A binder for this site on an MPN domain-containing protein from Bacillota must solve a mixed chemical problem. The surface combines strand backbone, whose polar groups need partners when buried, with helices and loops where hydrophobic side chains lie beside charged ones. Every effect on binding described here, like every structure, comes from computational prediction and not from experiment.

The target sequence is: MTTTDELRYIQAFARIIGVKEDAAIEYAERKGLNALVDNATQLLSTPVQREKHQAFLDLYRMSSTINTRNPIINSPEKASSYFHSVMDEIYDKEAFVVAFLNTKNRIIDHEVVSIGTINSSLVHPREVFRNAIINKANAVILCHNHPSGDLLTIV

The starting design, a 64-residue minibinder, is: SRYILEIYMNEEKVRIDIYDVDEKRVIRSYLLDSDDDEEIMRIFNEYLRRGYIIEMRFVKGPIN

Predicted structure:
């Protein structure tokens, strides 16, 4: 039996894509809710429906990307995973990453600060704090990238 | 082991905890006066250069 939330999801999908509500419900009940995302070809009969479904997929994937980029950092493991993902995109220069967190520990944004060699400038905690206020953050996490290695292999 | 620095700051004090992720406990703590800029910077930048993750939190109450 489809729950109230699942029914609302199916109804919204049908309205956005332009398929009949009862057809979407029947399809989801037979193939599973995920089929509306992963395997909707049999449900989509017109070019307009397929175009709308592709636009829906694009937004859906972007929402997942946004949540990955702005995760809740409520454990050291999540902090490590976040910085690994950011640092993988920085591999030609020495840098550090400053991530700003709201009161619920969700990443608001991050800033990559390139420092030439390791001796370019010292970072003062008071300046990190001032930047956090400017970015409306309640907390900050930082990590320094060495071009020659993974931050987790320095042990 | 993987370590994270947790830093708690107010107007009077800075506390720096070294948290061992694998053992899930604080293994070392520093308690410094907030105006001890040279020592705060030395500790902060030493761990920053080593590639440790540093978490900073700003507190309104007393720091133990």
């Amino acid at each position: 039996m489809t729950t109230t939330d699942e029914l609302r999801y199916i109804q919204a999908f049908a309205r956005i894509i332009g398929v009949k509500e009862d057809a979407a419900i029947e399809y989801a009940e037979r193939k599973g809710l995920n089929a509306l995302v992963d395997n909707a070809t049999q449900l989509l009969s017109t070019p307009v429906q397929r175009e709308k479904h592709q636009a829906f997929l694009d937004l859906y994937r972007m929402s997942s990307t946004i949540n990955t980029r702005n995760p809740i950092i409520n454990s050291p493991e999540k902090a490590s995973s976040y910085f690994h993902s950011v640092m993988d995109e920085i591999y030609d220069k020495e840098a550090f990453v400053v991530a700003f967190l709201n009161t619920k520990n969700r990443i608001i944004d991050h800033e990559v600060v390139s420092i030439g060699t390791i001796n370019s400038s010292l970072v003062h905690p008071r300046e990190v704090f001032r930047n956090a206020i400017i970015n409306k953050a309640n907390a900050v996490i930082l990590c320094h990238n060495h071009p020659s290695g993974d931050l987790l292999t320095i042990v | 082991s993987r370590y994270i620095l947790e830093i708690y700051m107010n107007e009077e004090k800075v506390r720096i905890d070294i948290y061992d992720v694998d053992e899930k406990r604080v293994i070392r703590s520093y308690l410094l006066d907030s105006d001890d800029d040279e020592e705060i910077m030395r500790i902060f930048n030493e761990y920053l250069r080593r590639g440790y993750i540093i978490e900073m939190r700003f507190v309104k109450g007393p720091i133990n």

Each variant is made from the best design so far, called the baseline, and compared with it. Changed residues always belong to the binder, and the residues they touch to the target.

The first variant is Asp37Tyr + Met41Glu, in the binder's second helix, where Asp37 forms a salt bridge with Arg126 and Met41 rests against His124. It looks like neither a better nor a worse binder in the prediction. Tyr37 lies against Arg126, while Glu41 hydrogen-bonds to His124 and touches Pro125, which may offset the lost ion pair.

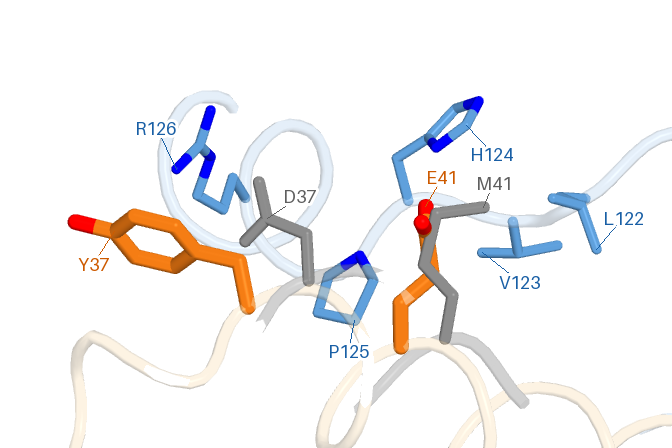
Asp37Tyr + Met41Glu near target His124, Pro125 and Arg126, with old side chains gray, new ones orange and target residues blue. Each close-up shows one of several predicted models, with close polar atoms joined by dashes; the text goes by what most predictions agree on, which may be fewer bonds.

Met56Asn + Phe58Ser alters the third strand, where Met56 contacts Pro125, Val128 and Leu142, and Phe58 contacts Phe129, Ala132, Asn138 and Val140. The predicted consequence for complex formation is a large loss. No reliable placement emerges, probably because small polar side chains cannot cover this hydrophobic patch.

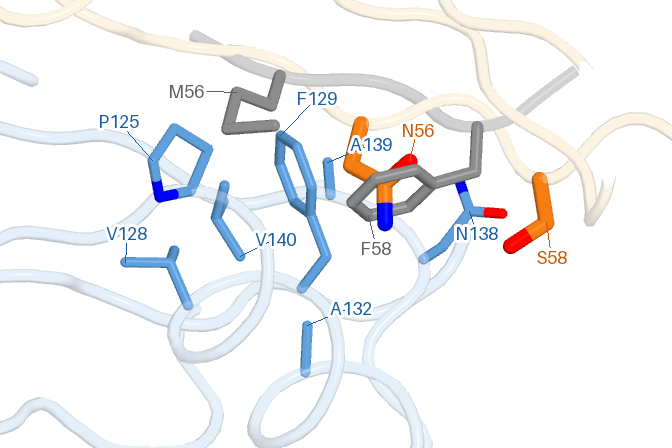
Met56Asn + Phe58Ser near target Val128, Phe129 and Val140.

Next is Glu12Asp + Met41Tyr, at a residue with no lasting contact and the one beside His124. The resulting design is expected to bind about as tightly as the baseline. Asp12 remains uninvolved and Tyr41 keeps the His124 contact, suggesting room for a ring there.

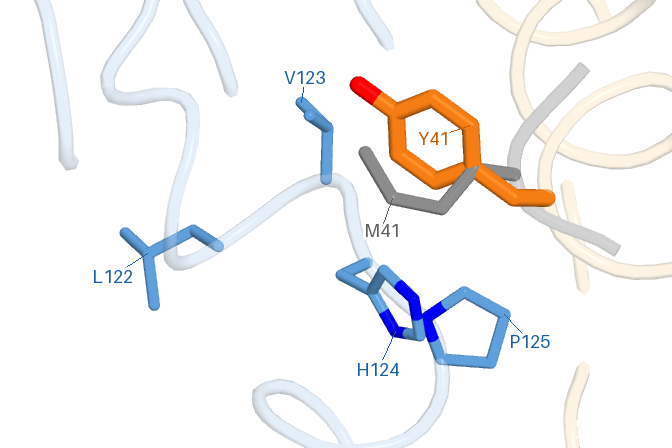
Met41Tyr near target His124 and Pro125.

Asp37Asn + Phe44Leu replaces the partner of Arg126 and a ring lying on Val123 and Pro125. Against the baseline, it loses on predicted affinity, and its position is uncertain. Leucine may fill the space poorly, but the two changes cannot be separated.

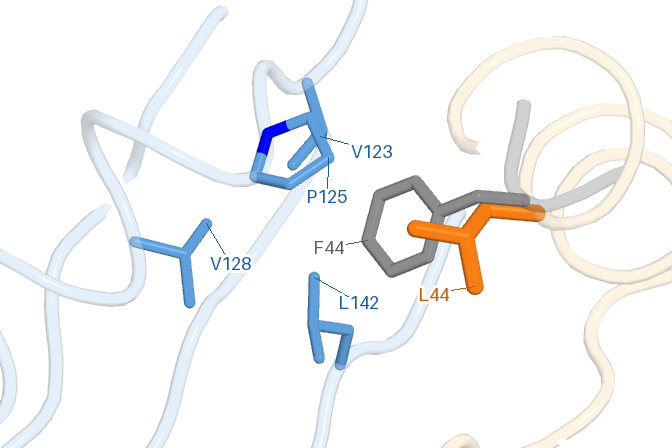
Phe44Leu near target Val123, Pro125 and Leu142.

Asp37Tyr + Met41Ser returns to the residues facing Arg126 and His124. In the model it looks as good a binder as the baseline. Tyr37 again leans on Arg126, and Ser41 touches Pro125, so neither the salt bridge nor a long side chain at 41 seems essential.

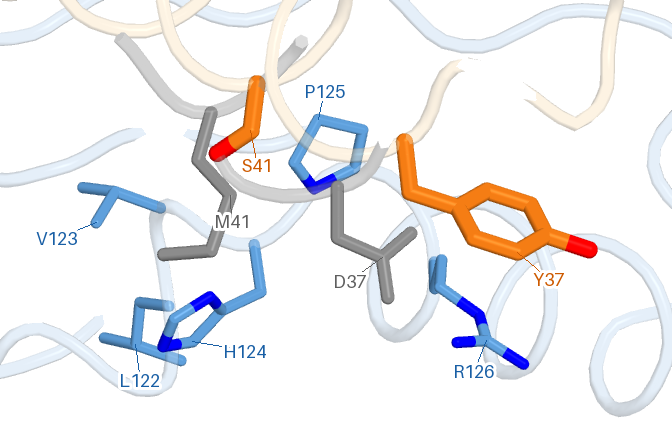
Asp37Tyr + Met41Ser near target His124, Pro125 and Arg126.

In Ser1Leu + Ile53Lys, the old serine only grazes Val155, whereas the isoleucine sits among Ala79, Ser80, Phe83 and Cys143. The computed effect is a loss, with no dependable arrangement of the complex. A charge in that largely nonpolar pocket is the likelier cause.

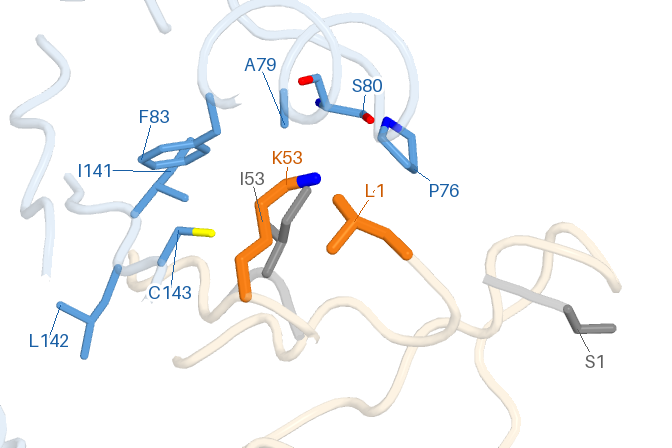
Ser1Leu + Ile53Lys, with target Ala79, Phe83 and Cys143.

Asp37Asn + Arg50Tyr changes the salt-bridging aspartate and an arginine that brushes His146. This design is predicted to bind more loosely, and cannot be placed with confidence. Both Asn37 variants have now fared poorly, yet Tyr37 is also uncharged, so loss of charge alone is no explanation.

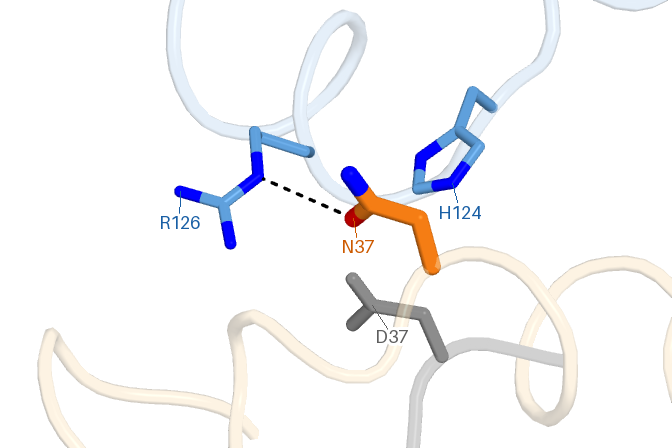
Asp37Asn near target His124 and Arg126.

Ser1Glu + Ile40Val affects the terminus near Val155 and a helix residue touching Pro125. It ties with the baseline on predicted affinity. Glu1 finds no stable partner and Val40 still reaches Pro125, so the missing methyl group appears to matter little.

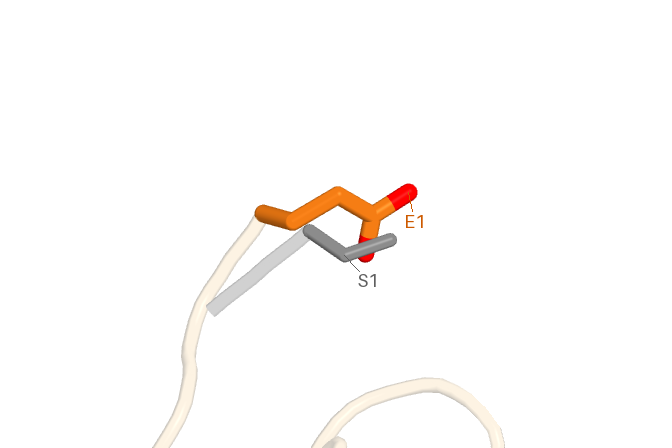
Ser1Glu, with the old binder overlaid on the new pose and no target residue near enough to draw.

Ser34Ala + Phe44Met changes a loop residue that makes a backbone hydrogen bond with Arg126, and the ring over Val123 and Pro125. The variant looks like a better binder in the prediction and becomes the baseline. Met44 keeps both contacts, Ala34 just reaches Phe129, and the binder shifts, bringing its Tyr8 onto Ile133 and its Val14 onto Phe129. Flexible methionine may permit this reseating, although either change could be responsible.

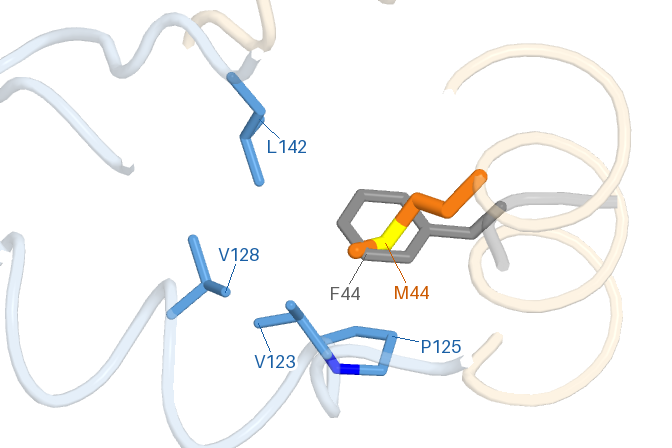
Phe44Met near target Val123, Pro125 and Leu142.

In Met9Leu + Met41Lys, the first methionine now lies on Arg126 and Phe129 and the second on Pro125. The modelled consequence is a loss, with no trustworthy pose. Since position 41 has accepted varied side chains, suspicion falls on the branched leucine.

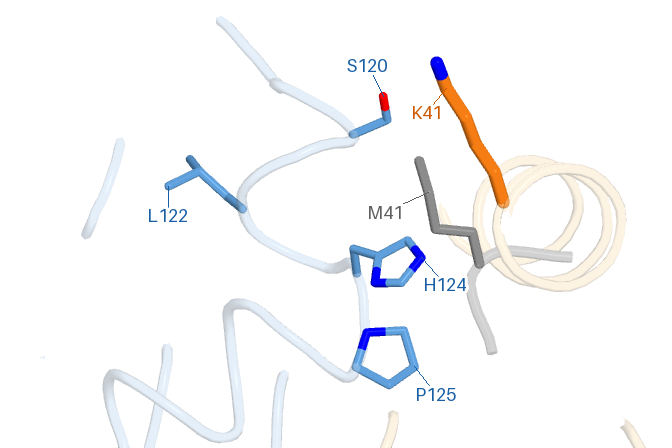
Met41Lys near target His124 and Pro125.

Tyr8Phe + Asp35Ser + Met41Lys + Glu55Phe follows. Tyr8 touches Ile133, Asp35 has no regular partner, Met41 touches Pro125, and Glu55 lies against Ile141. The resulting design is predicted to bind far more tightly, and all four changes are carried forward. Phe8 adds Phe129, and Phe55 spreads over Pro76, Ala79 and Ile141, while Ser35 stays free and Lys41 keeps Pro125. Replacing a carboxylate with a ring on a nonpolar surface is a plausible contributor, though it is not tested alone.

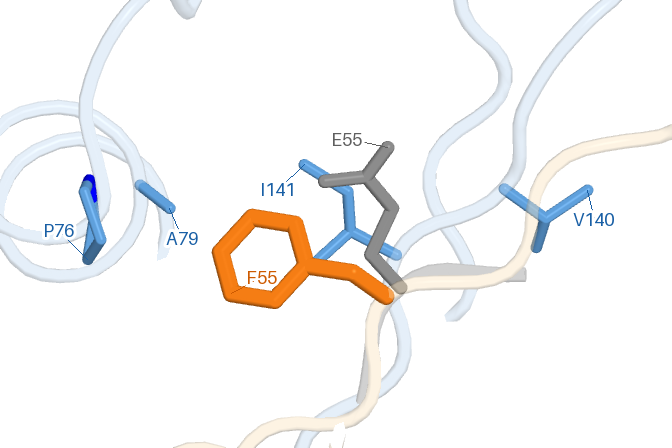
Glu55Phe near target Pro76, Ala79 and Ile141.

Asn10Arg + Tyr19Ile changes a residue without steady contacts and a first-strand tyrosine resting on Pro76. It wins on predicted affinity and becomes the baseline. Arg10 makes no lasting contact and Ile19 retains Pro76, while binder Val21 gains a backbone hydrogen bond with Ser80 and meets Phe83 and His84. The smaller residue at 19 may let the adjoining loop approach that target helix.

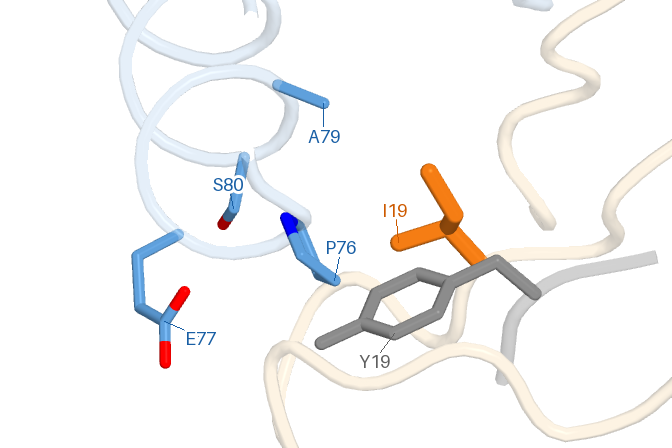
Tyr19Ile near target Pro76, Ala79 and Ser80.

In Asp37Glu + Arg49Trp, the aspartate touches Pro125 and pairs with Arg126, and the arginine makes a backbone hydrogen bond with His146. The variant looks neither better nor worse in the model. Glu37 preserves the salt bridge and Trp49 reaches Ile118, Val123 and His144, but binder Asn45 loses its hydrogen bond to the Val123 backbone, so gains and losses may cancel.

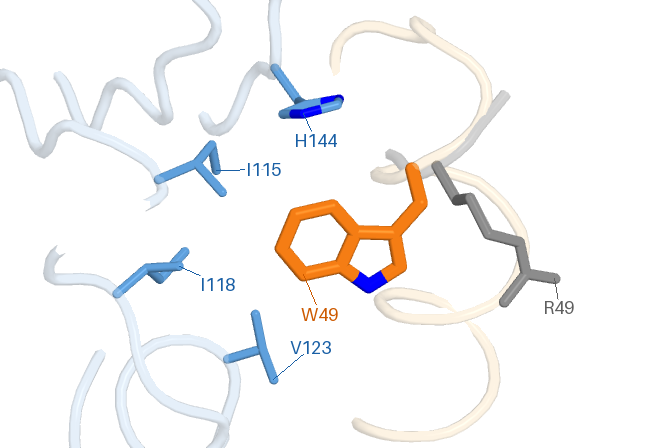
Arg49Trp near target Ile118, Val123 and His144.

Arg49Leu + Met56Trp replaces that same arginine and a methionine whose backbone pairs with Val140. The predicted result is a loss. Leu49 touches His144, and Trp56 keeps the pairing while meeting Pro125, Val128, Phe129, Val140 and Leu142. However, binder Ile4 leaves Ile133 and Phe8 leaves Phe129, suggesting that the bulky indole displaces the first helix.

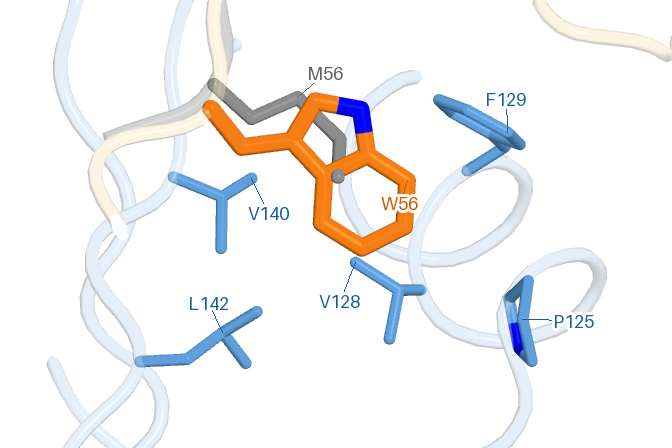
Met56Trp near target Val128, Phe129 and Leu142.

Met9Ile + Lys41Asp + Met44Phe + Phe55Glu involves the contacts of Met9 with Arg126 and Phe129, Lys41 with Pro125, Met44 with Val123 and Leu142, and Phe55 with Ile73, Leu101, Ala139 and Ile141. This design is expected to bind far more loosely. Ile9 and Asp41 keep their partners, Phe44 trades Val123 for Pro125, and Glu55 only skims the surface the ring covered. Uncovering that patch probably contributes, though blame cannot be apportioned.

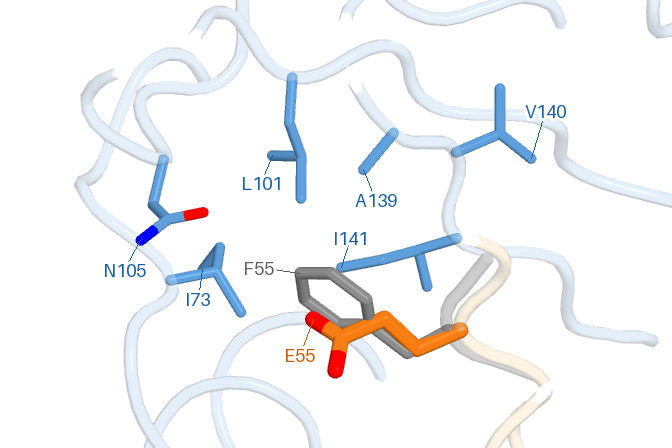
Phe55Glu near target Ile73, Leu101 and Ile141.

Leu5Ile + Ile40Thr alters a first-helix leucine lying on Phe129, Arg130 and Ile133, and the isoleucine beside Pro125. It falls behind the baseline on predicted affinity. Thr40 keeps its contact, but Ile5 no longer reaches Phe129, and neither do binder Phe8 and Ala34. Branching close to the backbone may disturb the fit around this target ring.

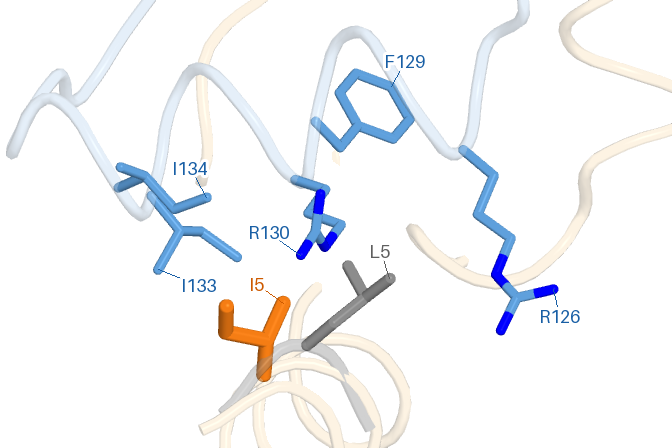
Leu5Ile near target Phe129, Arg130 and Ile133.

In Leu48Lys + Ile53Leu, the leucine nestles among Phe96, Val123, Leu142, Cys143 and His144, and the isoleucine touches Ala79 and Phe83. The variant looks like a worse binder in the prediction. Leu53 adds Ile141 and Cys143, but Lys48 retains only Phe96 and loses a backbone hydrogen bond with His144, presumably because its charge resists burial.

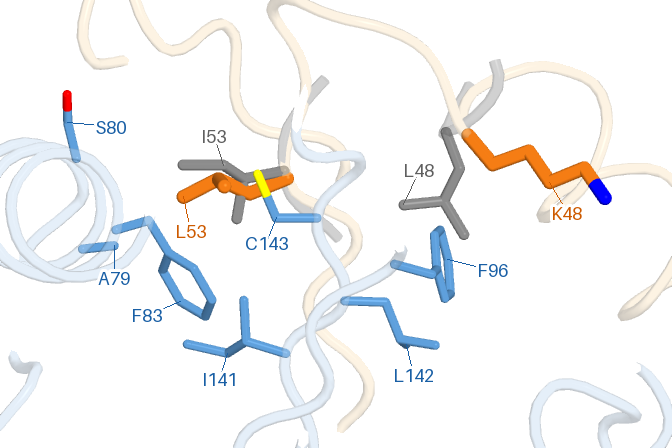
Leu48Lys + Ile53Leu near target Phe83, Phe96 and Cys143.

Ile54Phe + Phe55Glu changes the residue that lies on Leu142 and pairs with its backbone, together with the ring over Ile73, Leu101, Ala139 and Ile141. The computed consequence is a loss. Phe54 preserves both interactions, whereas Glu55 holds only Ile141, which again points to a preference for a hydrophobic residue at 55.

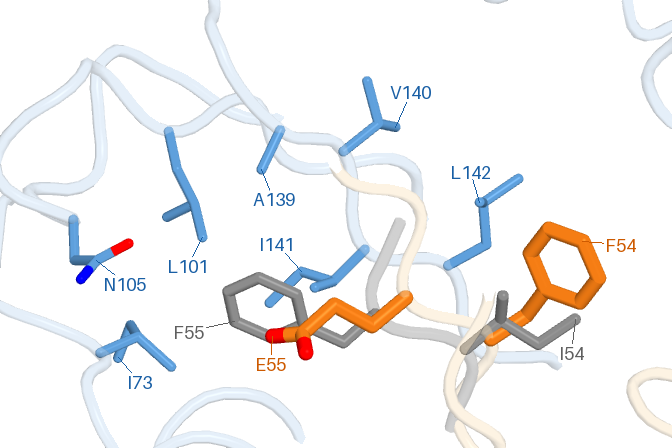
Ile54Phe + Phe55Glu near target Leu101, Ile141 and Leu142.

Ile54Gln + Phe55Trp addresses the same residues, on Leu142 and the patch around Ile141. The resulting design is predicted to bind far more loosely, and no credible pose is found. Glutamine may suit Leu142 poorly, or tryptophan may be too large for the neighboring site.

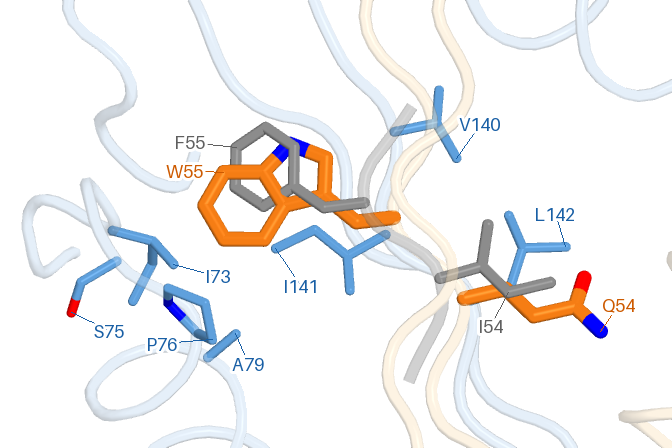
Ile54Gln + Phe55Trp near target Ile73, Ile141 and Leu142.

The best design overall is therefore Tyr8Phe + Asn10Arg + Tyr19Ile + Ser34Ala + Asp35Ser + Met41Lys + Phe44Met + Glu55Phe, predicted to bind far better than the starting design and with a confidently modelled interface.

Its sequence is: SRYILEIFMREEKVRIDIIDVDEKRVIRSYLLDASDDEEIKRIMNEYLRRGYIIFMRFVKGPIN

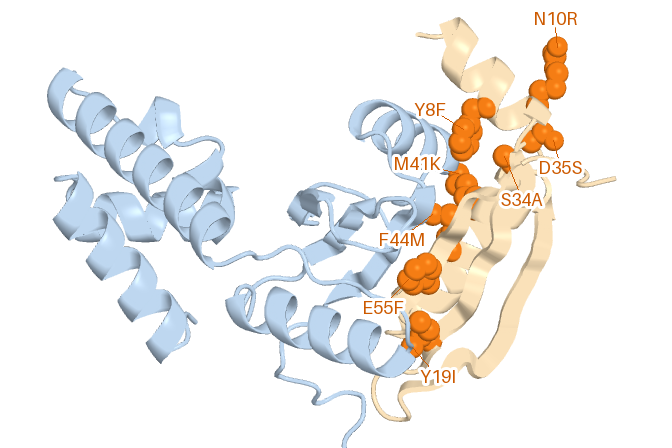
The final complex, with the target pale blue, the binder pale orange and side chains that differ from the start shown as orange spheres.

The predictions favor a binder whose third strand pairs, through the backbone of residues 54, 56 and 58, with target Leu142, Val140 and Asn138. That strand does best with hydrophobic side chains: Ile53 against Ala79 and Phe83, Ile54 on Leu142, Phe55 over Ile141, methionine at 56, and Phe58 between Phe129 and Val140. Around it, the favored design sets Leu5, Phe8 and Met9 against target Phe129, flexible Met44 and nonpolar Leu48 against Val123 and Leu142, and compact Ile19 on Pro76. Position 41 is permissive, and position 37 accepts an acid or tyrosine beside Arg126, although both asparagine variants do worse.

Because the changes come in groups, these assignments remain inferences. With that reservation, the predictions argue against charge at 48, 53 or 55, polar replacements at 54, 56 or 58, and tryptophan at 55 or 56, where extra bulk may cost the fit of the surrounding interface.